# Side-chain replacements in a minibinder against a Holdemanella transposase

The target is a PD-(D/E)XK nuclease family transposase from Holdemanella, possibly a single domain of it.

Target sequence: VVKNSEMVKDFSKMKNPRLDLLVEFDDCTTVDLEMQLRQTKDNLPIRFSYYLARLHGSQQLEGKYYGELKETIVLVFFNVNWIDNDRMCNTFTLRNEDGLSFVKETEDRMKICTIEMAKLDVEKSLEEMNEQEKMIYYFLNCHKGVDDSKIKVMIESDSNDRKTCRNHIG

Starting binder sequence: MSDRSTQRAVIRLKRGYPSADDVADDIRRAVDEQIASGNLTEDEKMAAQARALADLIAVDPPDGGPEVVLEVLRALGIGLPPDER

All structures and binding changes described here are computed predictions, not measurements.

Trial 1. A50L, R51Q, D55A and E67P together greatly outperform the starting binder in silico, and this variant becomes the reference. In binder helix 2, D55A removes a charge from against hydrophobic target V23, V31 and L33, while position 50 moves from target M14 to F139. Q51, like the arginine, hydrogen-bonds to the target backbone. In a loop, E67P removes an acid near target E131. Relief of two unfavorable charges plausibly contributes, but the pose shifts and no replacement is tested alone.

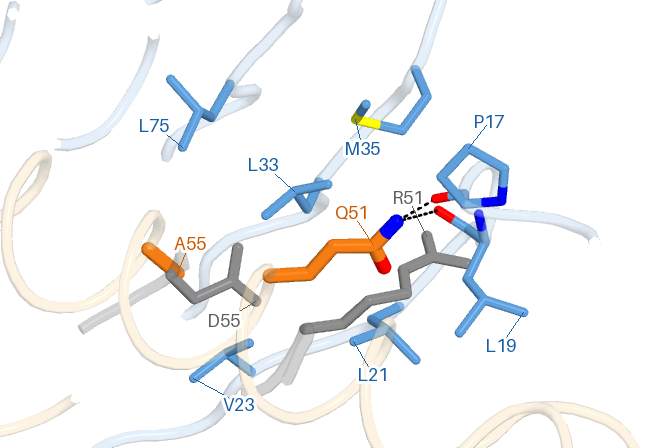
R51Q and D55A near target L19, L21, V23 and L33, with old side chains gray, new ones orange and target residues blue. In every panel, a dashed line is a polar contact in that particular model; the text goes by what most predictions agree on, which may be fewer bonds.

Trial 2. M1Q, K14L, L56K and V69T are predicted to be very harmful. In the reference, binder M1 only grazes the target, loop residue K14 rests on target D26, and helical L56 and V69 meet target F25 and M135, respectively. The variant cannot be placed reliably, so a cost from adding polarity at these last two hydrophobic contacts is only an inference.

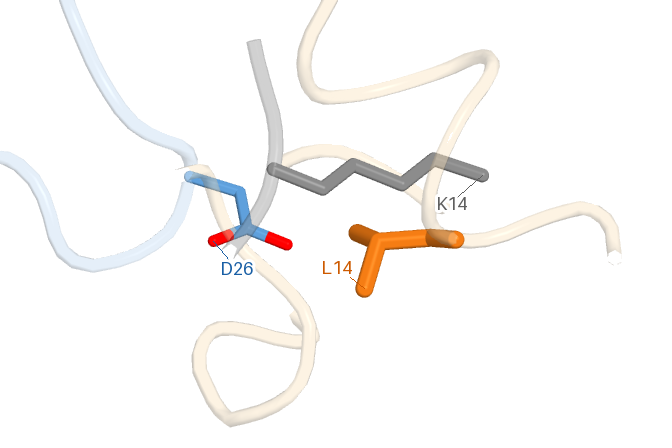
K14L beside target D26, with the variant overlaid on the reference pose.

Trial 3. V23I, L56I and I78S are predicted to be helpful and are carried into the new reference. Binder position 23, in helix 1, stays off the interface, I56 keeps the contact with target F25, and S78, in helix 3, gives up target Y138. As the pose shifts, binder I11 gains target V23, and binder R74 engages target V153 and M154, so the benefit may be indirect.

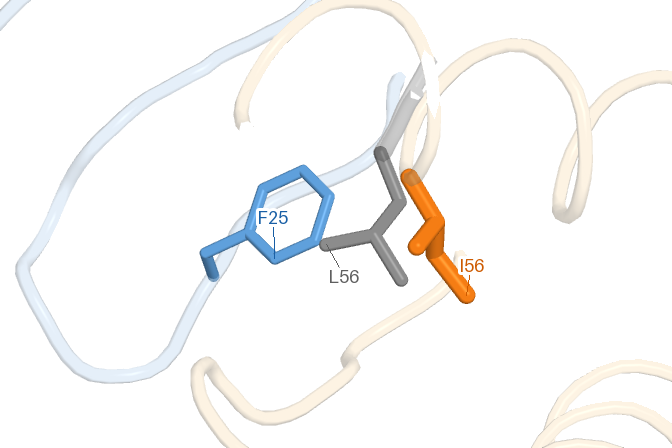
L56I beside target F25.

Trial 4. A9L, Q51R and V68R are predicted to be harmless but bring no gain, so the reference stands. On the binder strand, L9 keeps its backbone pairing with target L22 and adds packing against L21. Binder R51 hydrogen-bonds to the backbone of target M14, N16 and L19, while position 68 exchanges a backbone hydrogen bond to target E131 for packing. Position 51 appears to accept either long polar side chain.

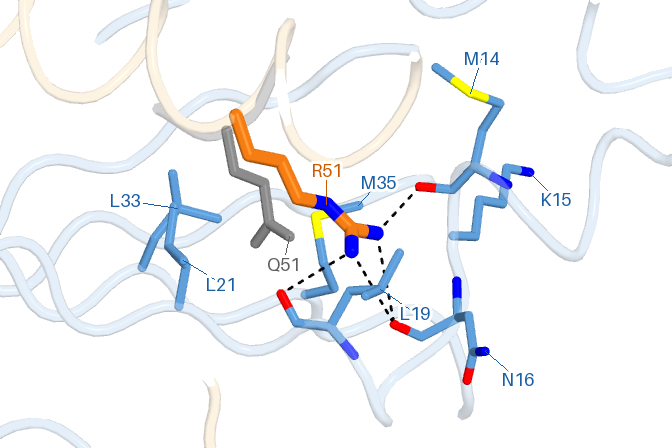
Q51R among target M14, N16, L19, L33 and M35.

Trial 5. With R15Y, A58L, E71M and D83L, the binder greatly underperforms in silico. No dependable pose emerges. In the reference, loop residue R15 lies against target F25, forms a salt bridge with D27 and hydrogen-bonds to T29. Tyrosine lacks its charge, and leucine at binder position 58 may crowd target I73 and L75. Binder E71 and D83 have no persistent contacts to lose.

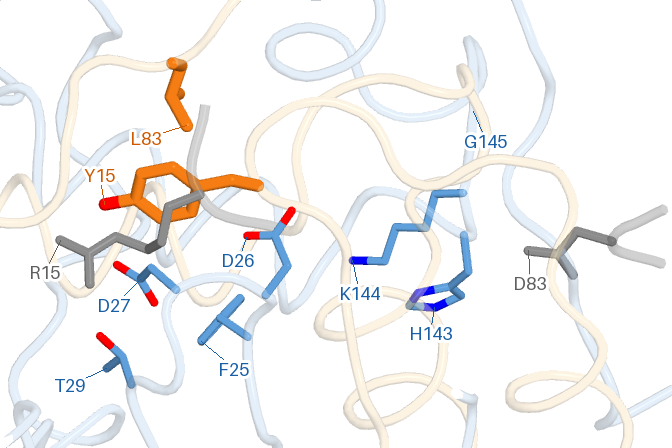
R15Y and D83L, with target F25, D27, T29, H143 and K144.

Trial 6. I11P, I23V and L53S are predicted to be very harmful, leaving the binder's placement uncertain. In the reference, strand residue I11 pairs with the backbone of target L22 and E24, and helix 2 residue L53 covers target M135. Proline has no amide hydrogen for strand pairing and serine offers little hydrophobic surface, so either could be responsible.

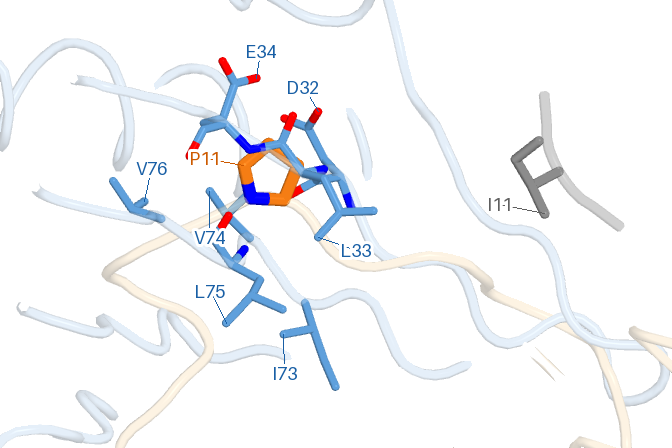
I11P overlaid on the reference pose, with target D32, L33, E34, I73 and L75.

Trial 7. The combination R4G, A54V, R74E and L80I underperforms in silico by a wide margin. In the binder's loops, G4 loses the salt bridge to target D20, and I80 leaves target Y138 and I155. In helix 3, R74E trades hydrogen bonds to the backbone of target V153, M154 and E156 for a salt bridge with R162, probably a poor exchange. Binder V54 still touches target F77 and M135.

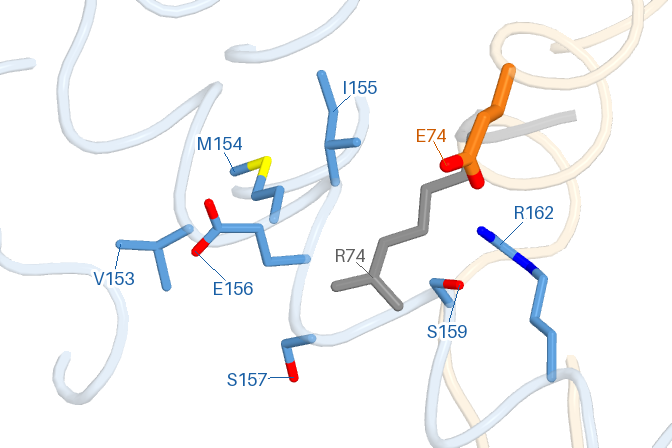
R74E near target V153, M154, E156 and R162.

Trial 8. K14L, S19R, P67L and L73R are predicted to be strongly harmful. The variant has no trustworthy pose. In the reference loops, K14 touches target D26, S19 has no lasting contact and P67 only brushes target E131 and K134. Helix 3 residue L73 sits against target Y138, where arginine may bury a charge, though K14L, shared with trial 2, is also suspect.

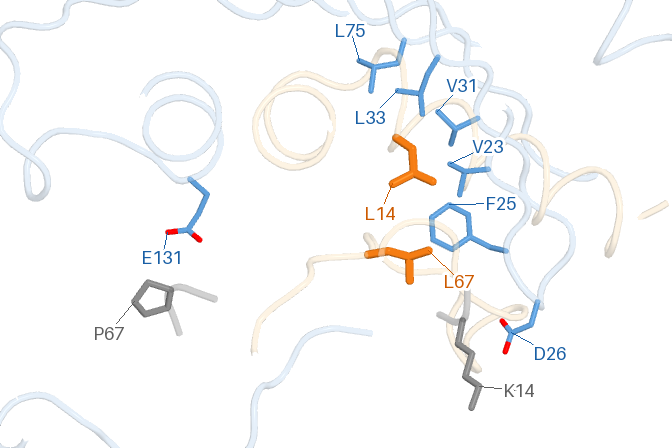
K14L and P67L overlaid on the reference pose, with target F25, D26 and E131.

Trial 9. R8E, R15K and A55L greatly underperform in silico. Binder loop position 8 loses its packing on target D20 and L22 and now carries an acid near D20. K15 preserves the salt bridge to target D27 but not the hydrogen bond to T29. Whereas binder A55 nestles against target V23, F25 and V31, leucine makes only glancing contacts. Binder I56 and V59 also leave F25, suggesting that the added bulk displaces helix 2.

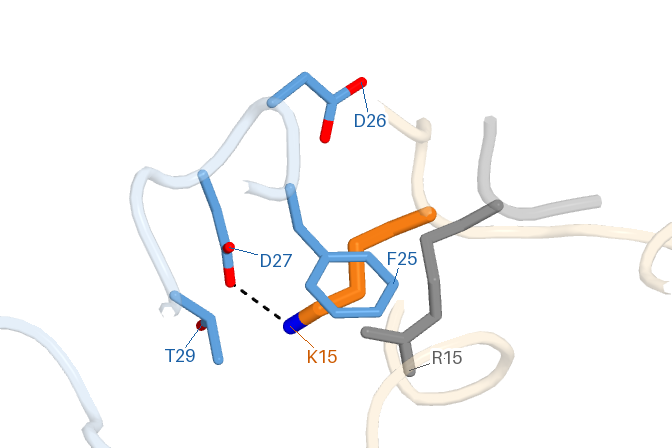
R15K beside target F25, D26, D27 and T29.

Trial 10. A47T, V59L and L80M perform about as well as the reference in silico and are not kept. In helix 2, L59 moves from target F25 to V31, I73, L75 and C113, and neighboring binder residues gain target F139. Meanwhile, T47 nearly loses target M14, and M80 loses target Y138 and I155. The hydrophobic gains and losses may cancel.

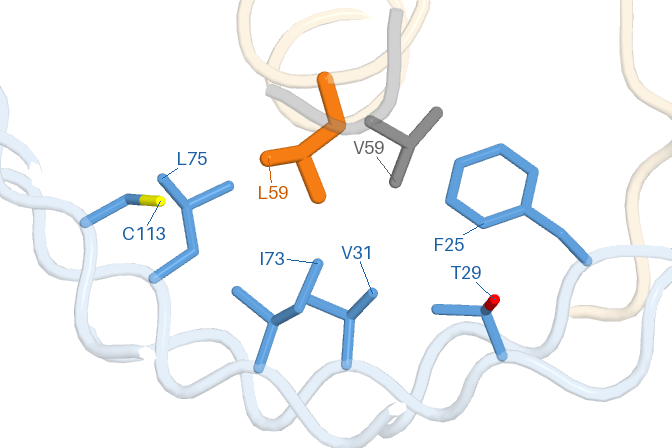
V59L among target F25, V31, I73, L75 and C113.

Trial 11. I11A, A47V and A58L are predicted to be very harmful, and no reliable complex results. Alanine at binder position 11 could still pair through its backbone but offers less surface to target V23. V47 adds branching where binder A47 meets target M14. A58L recurs from trial 5, again consistent with limited room beside helix 2.

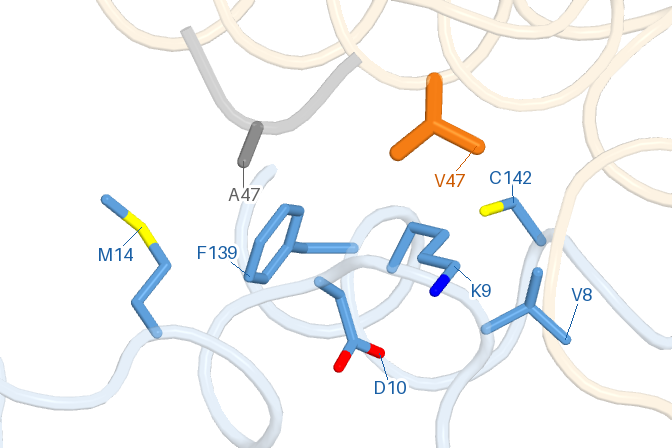
A47V overlaid on the reference pose, with target D10, M14, F139 and C142.

Trial 12. A variant carrying A58D, P66L and L80Y underperforms in silico. All three new side chains find target partners: D58 meets C113, L66 meets K134, and Y80 meets M7 in place of Y138 and I155. However, binder L50 loses target Y138, and binder P62 and V68 lose their contacts with target E131. These losses, or an aspartate in largely nonpolar surroundings, may outweigh the new packing.

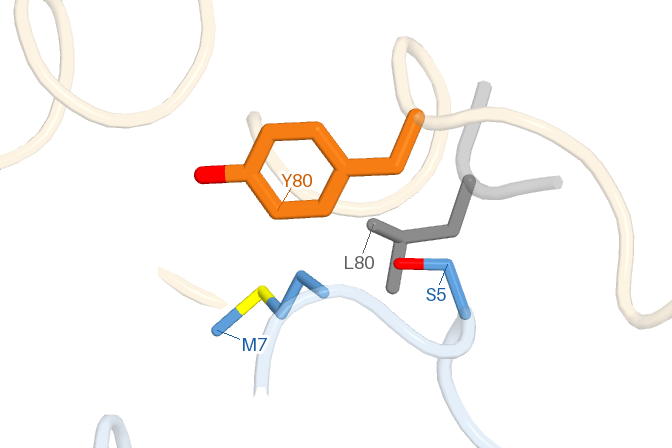
L80Y near target S5 and M7, with the reference binder overlaid on the new pose.

Trial 13. R12K, R15N, V69M and R74M are predicted to be harmful. Despite keeping its charge, strand residue K12 loses the salt bridge to target E24. N15 replaces the salt bridge to target D27 with a hydrogen bond and leaves F25 and T29. Both binder methionines pack against the target, but the hydrogen bonds from positions 69 and 74 disappear. Packing seems not to compensate for the missing polar contacts.

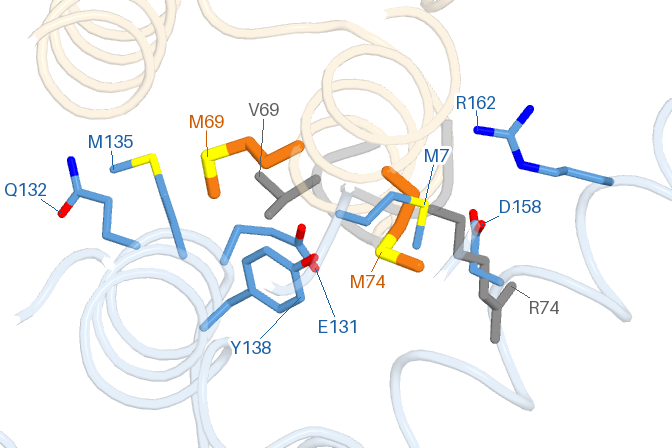
R74M and V69M near target E131, Q132, M135, Y138 and D158.

Trial 14. G16F, S19Y and R74H greatly underperform in silico. Binder loop positions 16 and 19 make no lasting target contact before or after, whereas H74 loses the arginine's whole hold on target V153 through S157. Histidine's shorter reach is a likely cause, although replacing a loop glycine could also disturb the binder's fold.

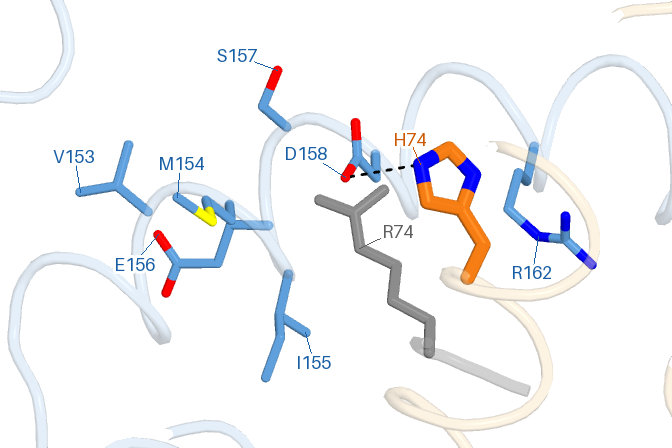
R74H near target V153 through D158 and R162.

Trial 15. Together, K14L, I57M, V59T and D83L are predicted to be very harmful. In the reference, helix 2 residues I57 and V59 lie against target Q132 and M135 and against target F25, respectively; threonine would make the latter contact more polar. As with every K14L variant, the pose is unresolved, so contacts cannot settle the cause.

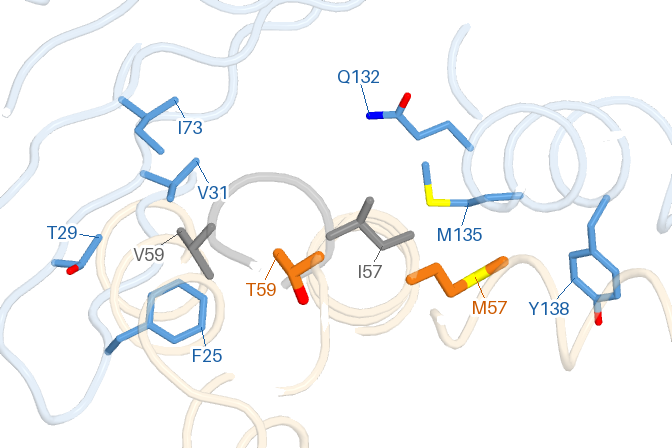
I57M and V59T overlaid on the reference pose, with target F25, V31, Q132 and M135.

Trial 16. K14Y, A47L, Q51I and A55Y underperform severely in silico. Binder Y14 still touches target D26, L47 moves from target M14 to F11 and L19, and I51 finds hydrophobic partners including target L33 and F77. Y55 keeps target V31 and gains L75 but leaves V23 and F25. Crowding at position 55 would fit trial 9, though the contacts do not readily explain so large a decline.

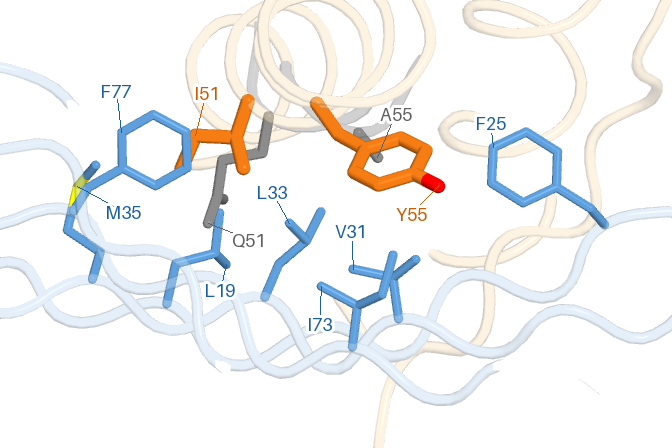
A55Y and Q51I among target L19, F25, V31, L33 and F77.

The best design is that of trial 3, which carries V23I, A50L, R51Q, D55A, L56I, E67P and I78S and greatly outperforms the starting binder in silico.

Final binder sequence: MSDRSTQRAVIRLKRGYPSADDIADDIRRAVDEQIASGNLTEDEKMAAQLQALAAIIAVDPPDGGPPVVLEVLRALGSGLPPDER

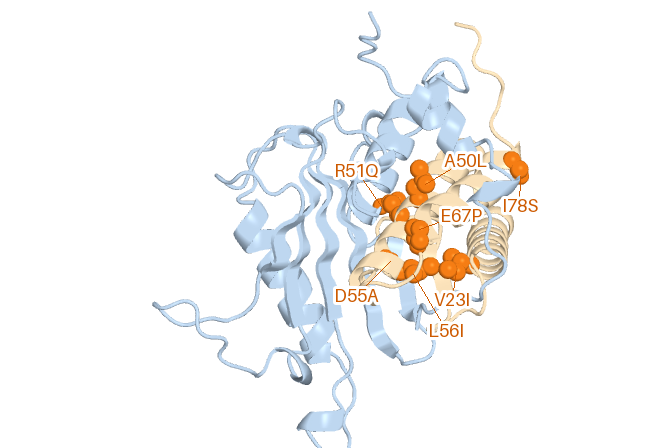
The final complex, with the target pale blue, the binder pale orange and side chains that differ from the start as orange spheres.

For this target, the predictions favor a binder strand (positions 9 to 13) paired with the backbone of target L22, E24 and D26. They also favor binder arginines at 12, facing target E24; at 15, facing target D27 and T29; and at 74, donating hydrogen bonds to the target backbone around M154. Helix 2 supplies the hydrophobic core, with L50, L53 and I57 toward target M135, Y138 and F139, aliphatic residues at 56 and 59 near target F25, and small alanines at 55 and 58. Glutamine or arginine serves at 51, and in helix 3, V69 and L73 cover target M135 and Y138.

The predictions disfavor proline in the binder strand, bulk or negative charge at 55 and 58, an acid near target E131, polar residues on the hydrophobic face, and leucine in place of binder K14. Because every trial combines several replacements, each of these preferences remains an inference.